# Designing a Helical Minibinder Against RelB, One Round at a Time

Target, the addiction module antitoxin RelB from a Parcubacteria group bacterium (possibly one domain of it): MEKCKITYHPKVFKIDIPRLKYLAKKILPIIYKKLSFYPETYGLPLRSPLKGYWKLRIGDYRIIYKIVDNEIRIQVIGHRREVYEIVKRRLGLI

Starting binder, an 85-residue helical minibinder: GEANLKPFSFEEVDEIQDVGMDVIEELLDAKAARGELSPEGYLKMLKILLDAMIKEIEEYPKKLRAMSKEEQEAVFRELFERIMN

The site on the target has two characters. One part is greasy and aromatic, with Tyr38, Tyr42, Leu44 and Leu50 exposed alongside Thr41 and Pro45. The other is strongly basic: Lys55, Arg57 and Arg62 on the strands, Arg47, Arg80 and Arg81 in the loops, and Lys88 on a helix close to Tyr84.

The starting binder met this surface with two helices. On helix 2, Asp14, Asp18, Asp22 and Glu25 formed salt bridges with the basic strands, Glu11 paired with Lys88, and Phe10, Val13 and Met21 added packing. On helix 3, Leu43 and Leu46 covered the tyrosines, while Leu50 rested on Leu44.

Every structure and every outcome below was computed by a model that scored the interface; nothing was measured in a laboratory. Each candidate was compared with the parent sequence, meaning the best design so far.

## 1. p.Glu11Asp and p.Val13Asn

This candidate paired the mutations p.Glu11Asp and p.Val13Asn, both on helix 2. It underperformed the parent sequence in silico by a wide margin, so the starting design remained the parent. Glu11 had formed a salt bridge with the target's Lys88, and Val13 had packed on Arg47. The model could not place the altered binder with confidence, so its new contacts cannot be read. One possible reason is that aspartate, though still acidic, is shorter than glutamate and may not have reached Lys88 as well.

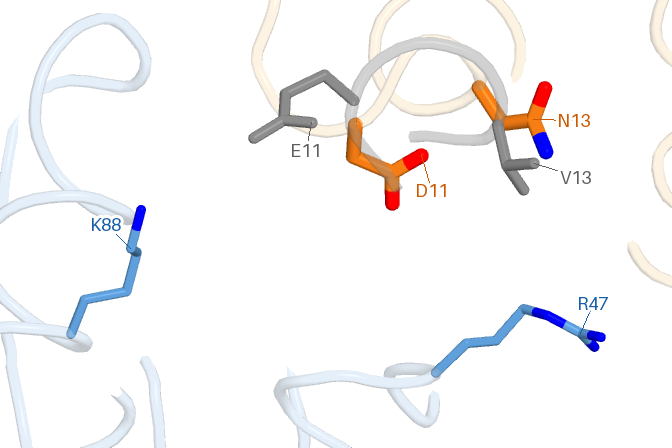
p.Glu11Asp and p.Val13Asn near the target's Arg47 and Lys88, with the old side chains in gray, the new ones in orange and the target's residues in blue. Here and below, any dashes link polar atoms that lie close in one sampled model; the text goes by what most predictions agree on, which may be fewer bonds.

## 2. p.Asp18Trp and p.Leu43Ile

Here p.Asp18Trp, in the middle of helix 2, was combined with p.Leu43Ile on helix 3. Predicted binding was far weaker, and neither mutation was kept. In the parent, Asp18 formed salt bridges with Lys55, Arg57 and Arg62, while Leu43 packed on Tyr38 and Tyr42. No trustworthy placement came back for the candidate. Tryptophan is much larger than aspartate and carries no charge, so it was probably a poor fit for a spot crowded with basic side chains. Isoleucine is as greasy as leucine, and its part in the result is unclear.

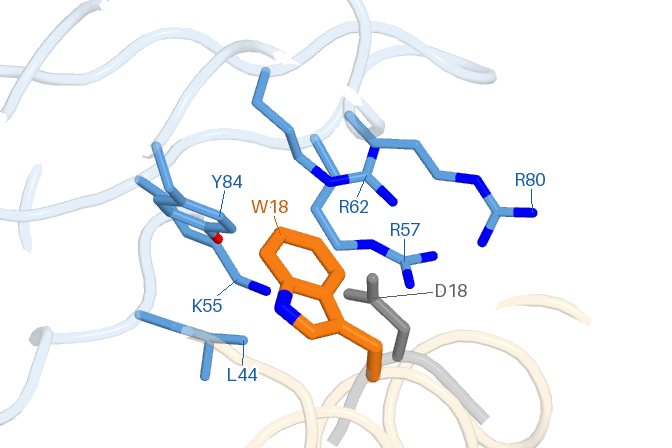
p.Asp18Trp laid onto the earlier design's pose, with the target's Leu44, Lys55, Arg57, Arg62, Arg80 and Tyr84.

## 3. p.Asp14His and p.Asp18Glu

Both mutations, p.Asp14His and p.Asp18Glu, changed acids on helix 2 that faced the basic strands. The pair was predicted to be very harmful, and the parent sequence stood. Asp14 had made a salt bridge with Lys55 and a hydrogen bond to Tyr84, and Asp18 had bridged Lys55, Arg57 and Arg62. The model was not sure where this candidate would sit. Histidine gives up aspartate's full negative charge, which may have cost the link to Lys55. Glutamate keeps the charge but is longer, so size may have mattered at position 18.

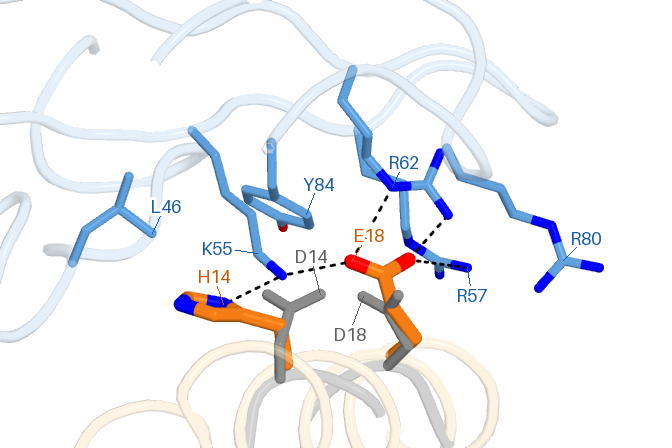
p.Asp18Glu and p.Asp14His beside the target's Leu46, Lys55, Arg57, Arg62, Arg80 and Tyr84.

## 4. p.Glu11Asp and p.Glu58Lys

The mutation p.Glu11Asp returned, this time with p.Glu58Lys on helix 3. The candidate fell far short of the parent sequence in silico and was set aside. Glu11 again stood to lose its salt bridge with Lys88, whereas Glu58 had no steady contact with the target to lose. The binder's position was again uncertain. The shorter acid at position 11 remains a plausible weak point, but the charge reversal at position 58 was tested alongside it, so the two effects cannot be separated.

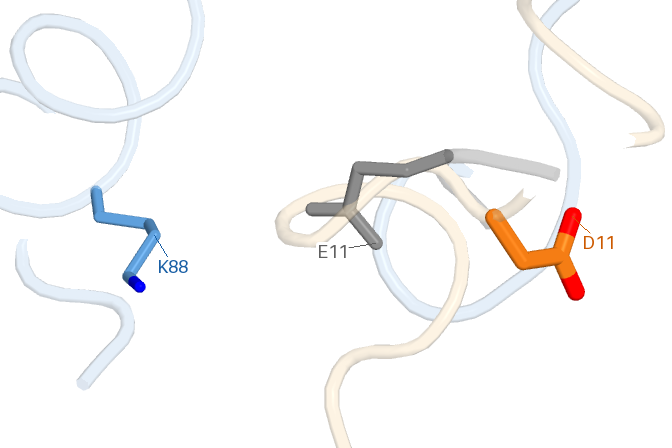
p.Glu11Asp facing the target's Lys88.

## 5. p.Asp18Tyr and p.Glu58Leu

This round joined p.Asp18Tyr on helix 2 to p.Glu58Leu on helix 3. Predicted binding was much weaker than the parent's, and the starting design carried on. Asp18 had been the acid shared by Lys55, Arg57 and Arg62; Glu58 had touched nothing steadily. The pose was too uncertain to show what replaced those salt bridges. Tyrosine can hydrogen-bond, but it is bulky and uncharged, and it was likely a poor substitute for a small acid here.

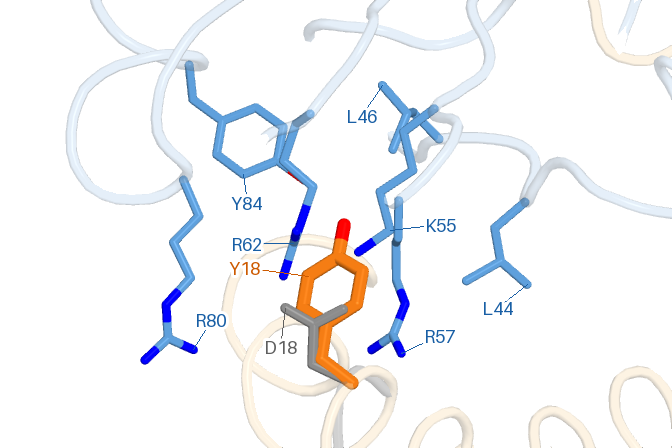
p.Asp18Tyr laid onto the earlier design's pose, with the target's Leu44, Leu46, Lys55, Arg57, Arg62, Arg80 and Tyr84.

## 6. p.Leu50His and p.Glu81Lys

The mutations were p.Leu50His on helix 3 and p.Glu81Lys on helix 5. Together they outperformed the parent sequence in silico by a large margin, and both were carried forward into a new parent. Leu50 had only packed on the target's Leu44. His50 kept that packing, and its side chain added a hydrogen bond to the backbone of Thr41. Residue 81 had no steady target contact before or after. Elsewhere, Leu5 came to rest on Arg47, Leu46 on Thr41 and Met53 on Leu44. Histidine's ability to pack and hydrogen-bond at once probably suited this mixed surface, though the pair was never split.

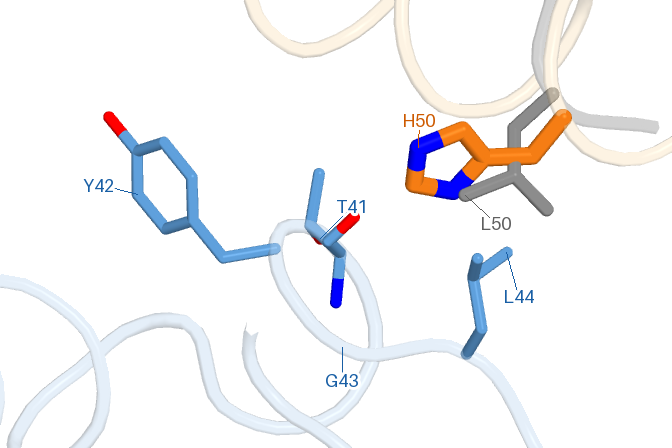
p.Leu50His near the target's Thr41, Tyr42, Gly43 and Leu44.

## 7. p.Gln17Asp and p.Leu43Arg

Built on the new parent, this candidate carried p.Gln17Asp on helix 2 and p.Leu43Arg on helix 3. It was predicted to be harmful, by a clear but not extreme margin, and was not kept. Gln17 had only grazed Leu44 and Lys55; Asp17 packed on both and formed a salt bridge with Lys55. Leu43 had packed on Tyr38, Thr41 and Tyr42; Arg43 hydrogen-bonded to Tyr38 but lost Tyr42. Asp14 gained salt bridges with Arg62 and Arg80, while Leu5 and Val13 let go of Arg47 and Glu11 lost Lys88. The new polar links perhaps did not repay the greasy contact given up.

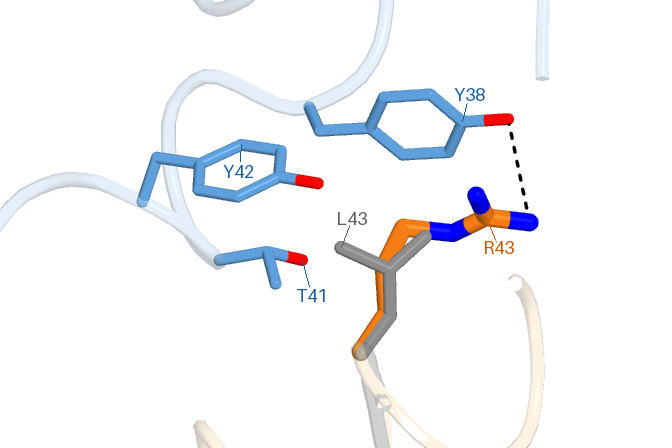
p.Leu43Arg among the target's Tyr38, Thr41 and Tyr42.

## 8. p.Glu25Asp and p.Leu43Met

Two conservative mutations were tried together: p.Glu25Asp near the end of helix 2 and p.Leu43Met on helix 3. Even so, predicted binding was far weaker, and the parent sequence was unchanged. Glu25 had made only slight contact with Arg57, while Asp25 formed a salt bridge with it. Met43 packed on the same Tyr38, Thr41 and Tyr42 as Leu43 had. Ile54 gained packing on Pro45, and Asp18 lost a hydrogen bond from its backbone to Arg57. That loss is the only visible setback, and the contacts do not really explain so large a drop.

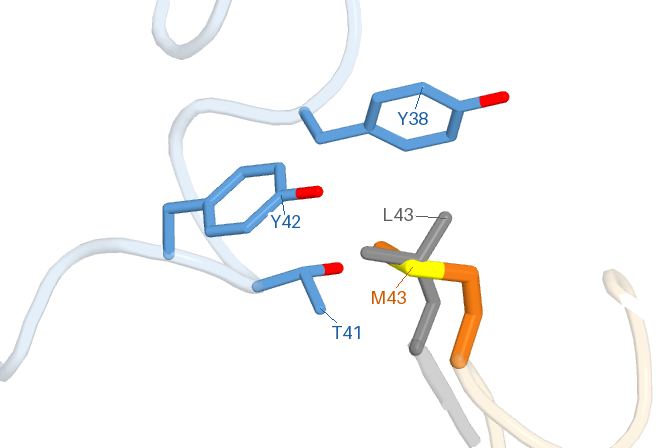
p.Leu43Met against the target's Tyr38, Thr41 and Tyr42.

## 9. p.Gln17Phe and p.Asp22Lys

On helix 2, p.Gln17Phe was combined with p.Asp22Lys. The candidate greatly underperformed in silico, leaving the parent as it was. Gln17 had made light contact with Leu44 and Lys55, and Asp22 had held a salt bridge with Arg57. No dependable pose was found for the altered binder. The likeliest problem is charge: a lysine at position 22 would face Arg57 with a matching positive charge, replacing attraction with repulsion. The effect of phenylalanine at position 17 cannot be judged separately.

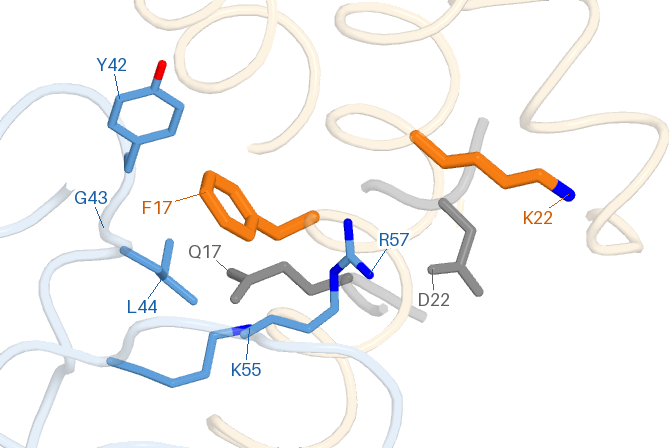
p.Gln17Phe and p.Asp22Lys near the target's Tyr42, Gly43, Leu44, Lys55 and Arg57.

## 10. p.Met21Phe and p.His50Ile

This candidate combined p.Met21Phe on helix 2 with p.His50Ile on helix 3. It was predicted to be strongly harmful, and His50 stayed in the parent. Phe21 packed on Leu44 and Arg57, just as Met21 had. Ile50 still packed on Leu44 but lost the hydrogen bond to the backbone of Thr41, since its side chain cannot form one. That loss may have contributed. Leu5 also came away from Arg47 and Met53 from Leu44, while Ile54 gained packing on Pro45.

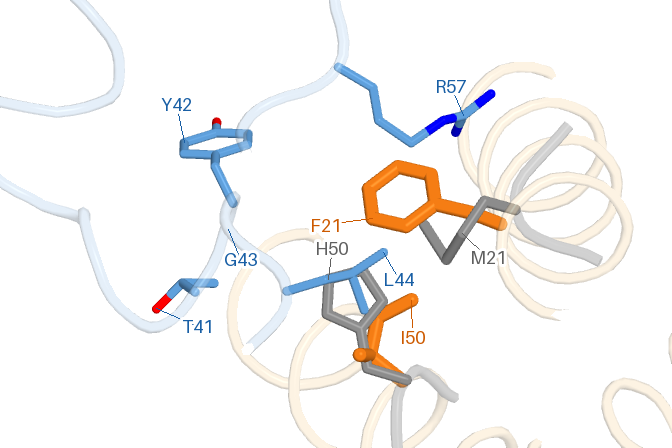
p.Met21Phe and p.His50Ile beside the target's Thr41, Tyr42, Gly43, Leu44 and Arg57.

## 11. p.Glu11Asp and p.Met53Arg

The mutation p.Glu11Asp on helix 2 now came with p.Met53Arg on helix 3. Predicted binding was far weaker than the parent's, so both were dropped. In the parent, Glu11 paired with Lys88 and Met53 packed on Leu44. The model could not settle on a position for the candidate. Exchanging a greasy methionine for a charged arginine beside a leucine was probably unfavorable, and the shorter acid at position 11 may have added to the cost.

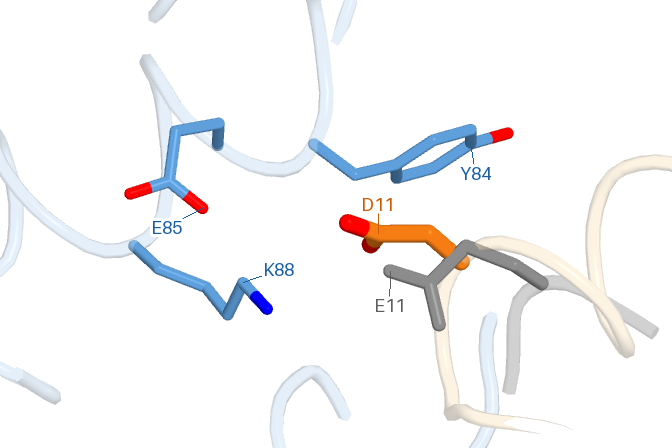
p.Glu11Asp near the target's Tyr84, Glu85 and Lys88.

## 12. p.Glu25Gln and p.Leu46Phe

Here p.Glu25Gln on helix 2 met p.Leu46Phe on helix 3. The candidate trailed the parent sequence badly in silico, and nothing was carried forward. Glu25 had only brushed Arg57, while Leu46 had packed on Thr41 and Tyr42. The pose was not reliable enough to show the replacements at work. Phenylalanine is greasy like leucine but larger, so it may have been too big for the space beside Tyr42.

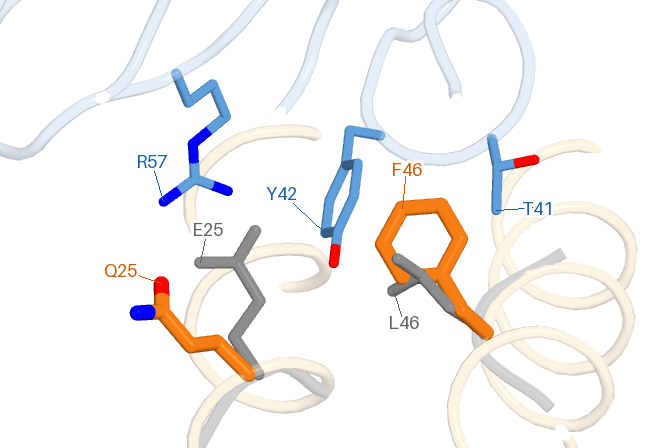
p.Leu46Phe and p.Glu25Gln laid onto the earlier design's pose, with the target's Thr41, Tyr42 and Arg57.

## 13. p.Asp18Asn and p.Met21Asn

Two asparagines entered helix 2 through p.Asp18Asn and p.Met21Asn. The candidate outperformed its parent by a large margin in silico, and both mutations joined the parent sequence. Asp18 had formed salt bridges with Lys55, Arg57 and Arg62; Asn18 hydrogen-bonded to Arg57 and Arg62 instead, and its backbone kept a hydrogen bond to Arg57. Asn21 still packed on Arg57 but no longer on Leu44. Glu2 gained a salt bridge with Lys51 and packing on Arg47, and the backbone of Phe8 hydrogen-bonded to Arg47. Glu11 lost Lys88, and Val13 lost Arg47. Asparagine is close to aspartate in size and still polar, which may be why position 18 tolerated it.

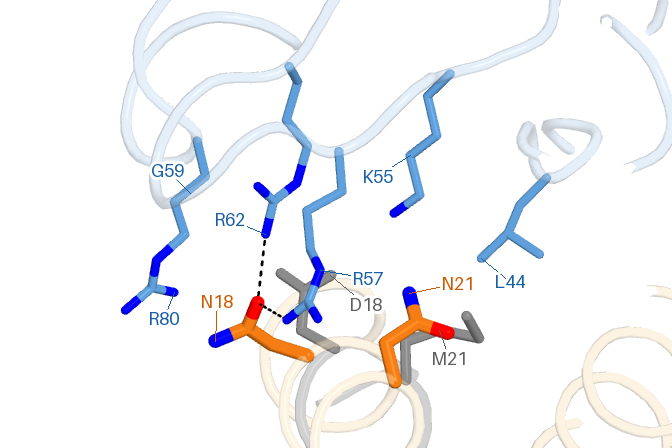
p.Asp18Asn and p.Met21Asn with the target's Leu44, Lys55, Arg57, Gly59, Arg62 and Arg80.

## 14. p.Asp22Glu and p.Lys47Asn

On the updated parent, p.Asp22Glu on helix 2 was paired with p.Lys47Asn on helix 3. Predicted binding was much weaker, and the parent stood. Asp22 had a salt bridge with Arg57. The side chain of Lys47 hydrogen-bonded to the backbone of Glu40, and it also packed on Thr41. The candidate's placement was uncertain. Asparagine is much shorter than lysine, so it may not have reached Glu40. Glutamate kept the charge at position 22, and its share of the loss is unknown.

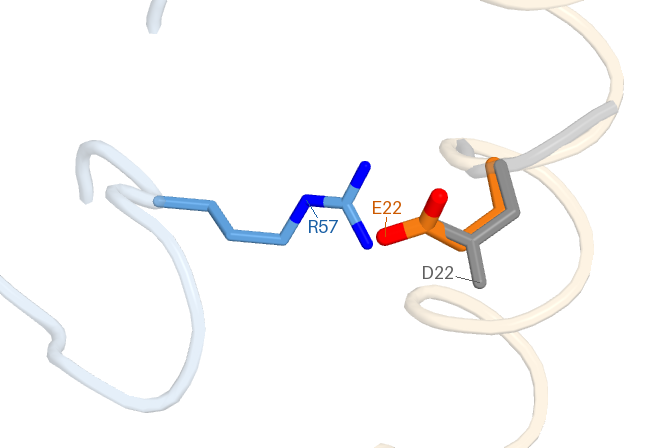
p.Asp22Glu laid onto the earlier design's pose, facing the target's Arg57.

## 15. p.Leu5Trp and p.Gln17Ser

The mutations p.Leu5Trp on helix 1 and p.Gln17Ser on helix 2 were tried as a pair. They were predicted to be very harmful and went no further. Leu5 had packed on Arg47. Gln17, now more firmly engaged than in the earlier parent, packed on Leu44 and hydrogen-bonded to Lys55. No confident arrangement emerged for the candidate. Serine is polar but much smaller than glutamine, so it could plausibly have lost both of those contacts.

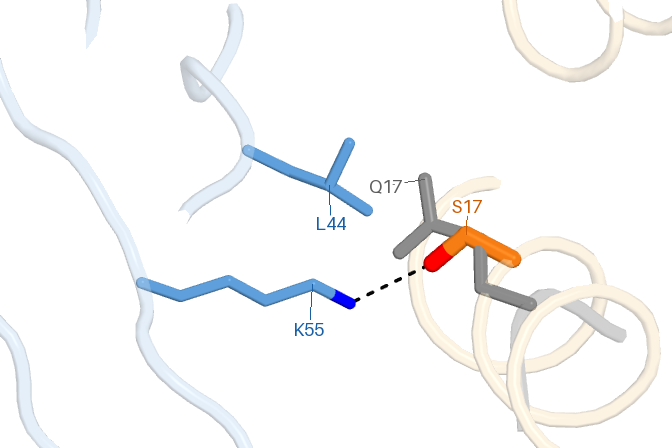
p.Gln17Ser near the target's Leu44 and Lys55.

## 16. p.Phe10Glu and p.Lys47His

This round placed p.Phe10Glu on helix 2 and p.Lys47His on helix 3. The candidate was far behind the parent sequence in silico, so Phe10 and Lys47 were retained. Phe10 had packed on Arg47, Pro49, Leu50, Tyr84 and Lys88. Glu10 formed a salt bridge with Arg47 and a hydrogen bond to its backbone, but packed only on Leu46 and Tyr84. His47 had little more than passing contact with Glu40 and Thr41. Glu15 gained a salt bridge with Arg80, while Glu2 lost Arg47 and Lys51 and Gln17 lost Leu44. Replacing a large aromatic with a charged side chain probably cost more greasy cover than the new salt bridge returned.

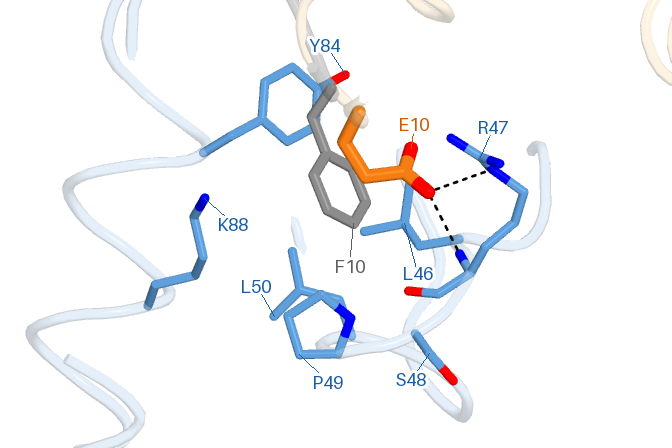
p.Phe10Glu with the target's Leu46, Arg47, Ser48, Pro49, Leu50, Tyr84 and Lys88.

## 17. p.Glu11Lys and p.Asp14Ser

On helix 2, p.Glu11Lys was joined by p.Asp14Ser. Predicted binding dropped sharply, and the parent sequence was kept. Glu11 had packed on Tyr84, while Asp14 had formed salt bridges with Lys55 and Arg62 and a hydrogen bond to Tyr84. The model gave no reliable pose. Together the mutations removed two negative charges and added a positive one opposite a basic surface, which likely worked against attraction.

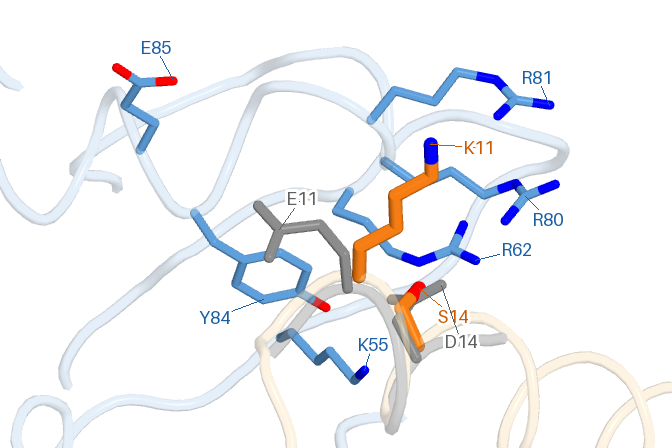
p.Asp14Ser and p.Glu11Lys laid onto the earlier design's pose, with the target's Lys55, Arg62, Arg80, Arg81, Tyr84 and Glu85.

## 18. p.Glu11Gln and p.Leu43Met

Finally for this pairing of helices, p.Glu11Gln on helix 2 accompanied p.Leu43Met on helix 3. The candidate underperformed by a wide margin in silico, and neither mutation was adopted. Glu11 had packed on Tyr84; Gln11 made only faint contact with Arg80, Arg81 and Tyr84. Met43 kept leucine's packing on Tyr38, Thr41 and Tyr42. Glu2 lost Arg47 and Lys51, and Leu5 lost Arg47. Losing the negative charge at position 11 may have hurt near those arginines, but the contacts do not show why the drop was so large.

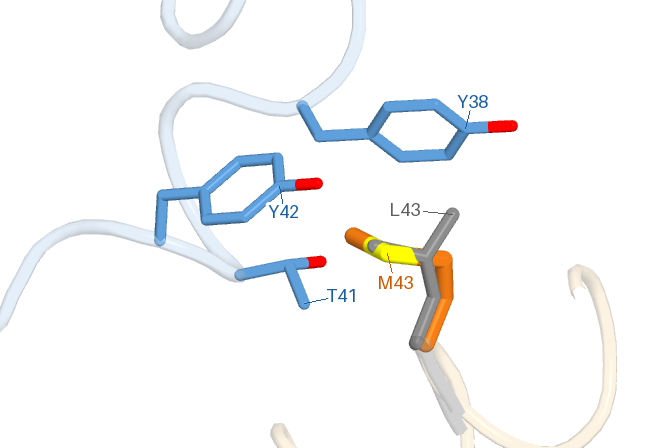
p.Leu43Met against the target's Tyr38, Thr41 and Tyr42.

## The best design

The best design was the parent sequence set in round 13. It differed from the starting binder by p.Leu50His, p.Glu81Lys, p.Asp18Asn and p.Met21Asn, and its predicted binding was far stronger than the starting design's.

Final binder: GEANLKPFSFEEVDEIQNVGNDVIEELLDAKAARGELSPEGYLKMLKILHDAMIKEIEEYPKKLRAMSKEEQEAVFRELFKRIMN

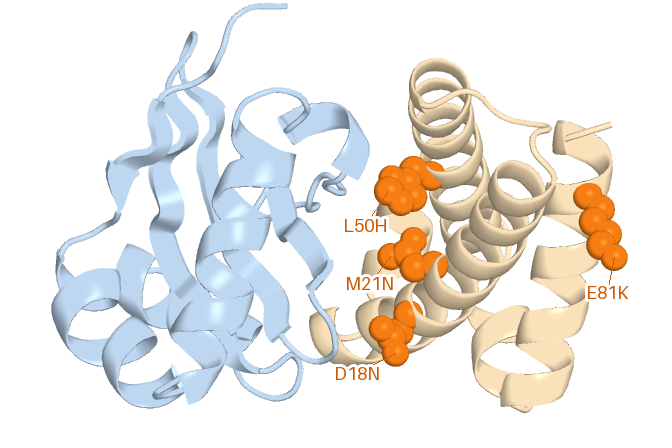
The whole final complex, with the target in pale blue, the binder in pale orange and the side chains that differ from the start as orange spheres.

## What this target wants from a binder

The predictions favor a binder that treats the two parts of the site differently. Mutations were always tested in pairs, so each lesson about a single position is an inference.

Against the basic strands, helix 2 is best served by compact polar or acidic side chains. Asp14 and Asp22 engaged Lys55, Arg57 and Arg62, and every candidate that replaced either one lost ground. At position 18, asparagine appeared in a winning pair, while tryptophan, tyrosine and the longer glutamate appeared in losing ones. Small and polar therefore looks safer there than large, and a full charge does not seem essential. Asn21 was also accepted, even with less packing on Leu44. Glutamine at position 17 outlasted aspartate, phenylalanine and serine.

Glu11 is worth keeping, since aspartate, glutamine and lysine all appeared in losing candidates. Its salt bridge with Lys88 is not the whole story, because the best design lacks it.

Against the greasy patch, the predictions favor leucine at positions 43 and 46, a greasy residue such as methionine at 53, and phenylalanine at 10. Position 43 looks particularly selective: even methionine, with the same contacts, came in losing pairs. At position 50, histidine could both pack on Leu44 and hydrogen-bond to the backbone of Thr41, and the candidate that replaced it with isoleucine fared far worse. Lys47 adds a similar side-chain link to the backbone of Glu40.

What the predictions warn against is positive charge facing Arg57, bulky side chains at position 18, and charged replacements for the greasy residues. A new salt bridge did not guarantee a better candidate, and some large drops had no visible cause in the contacts.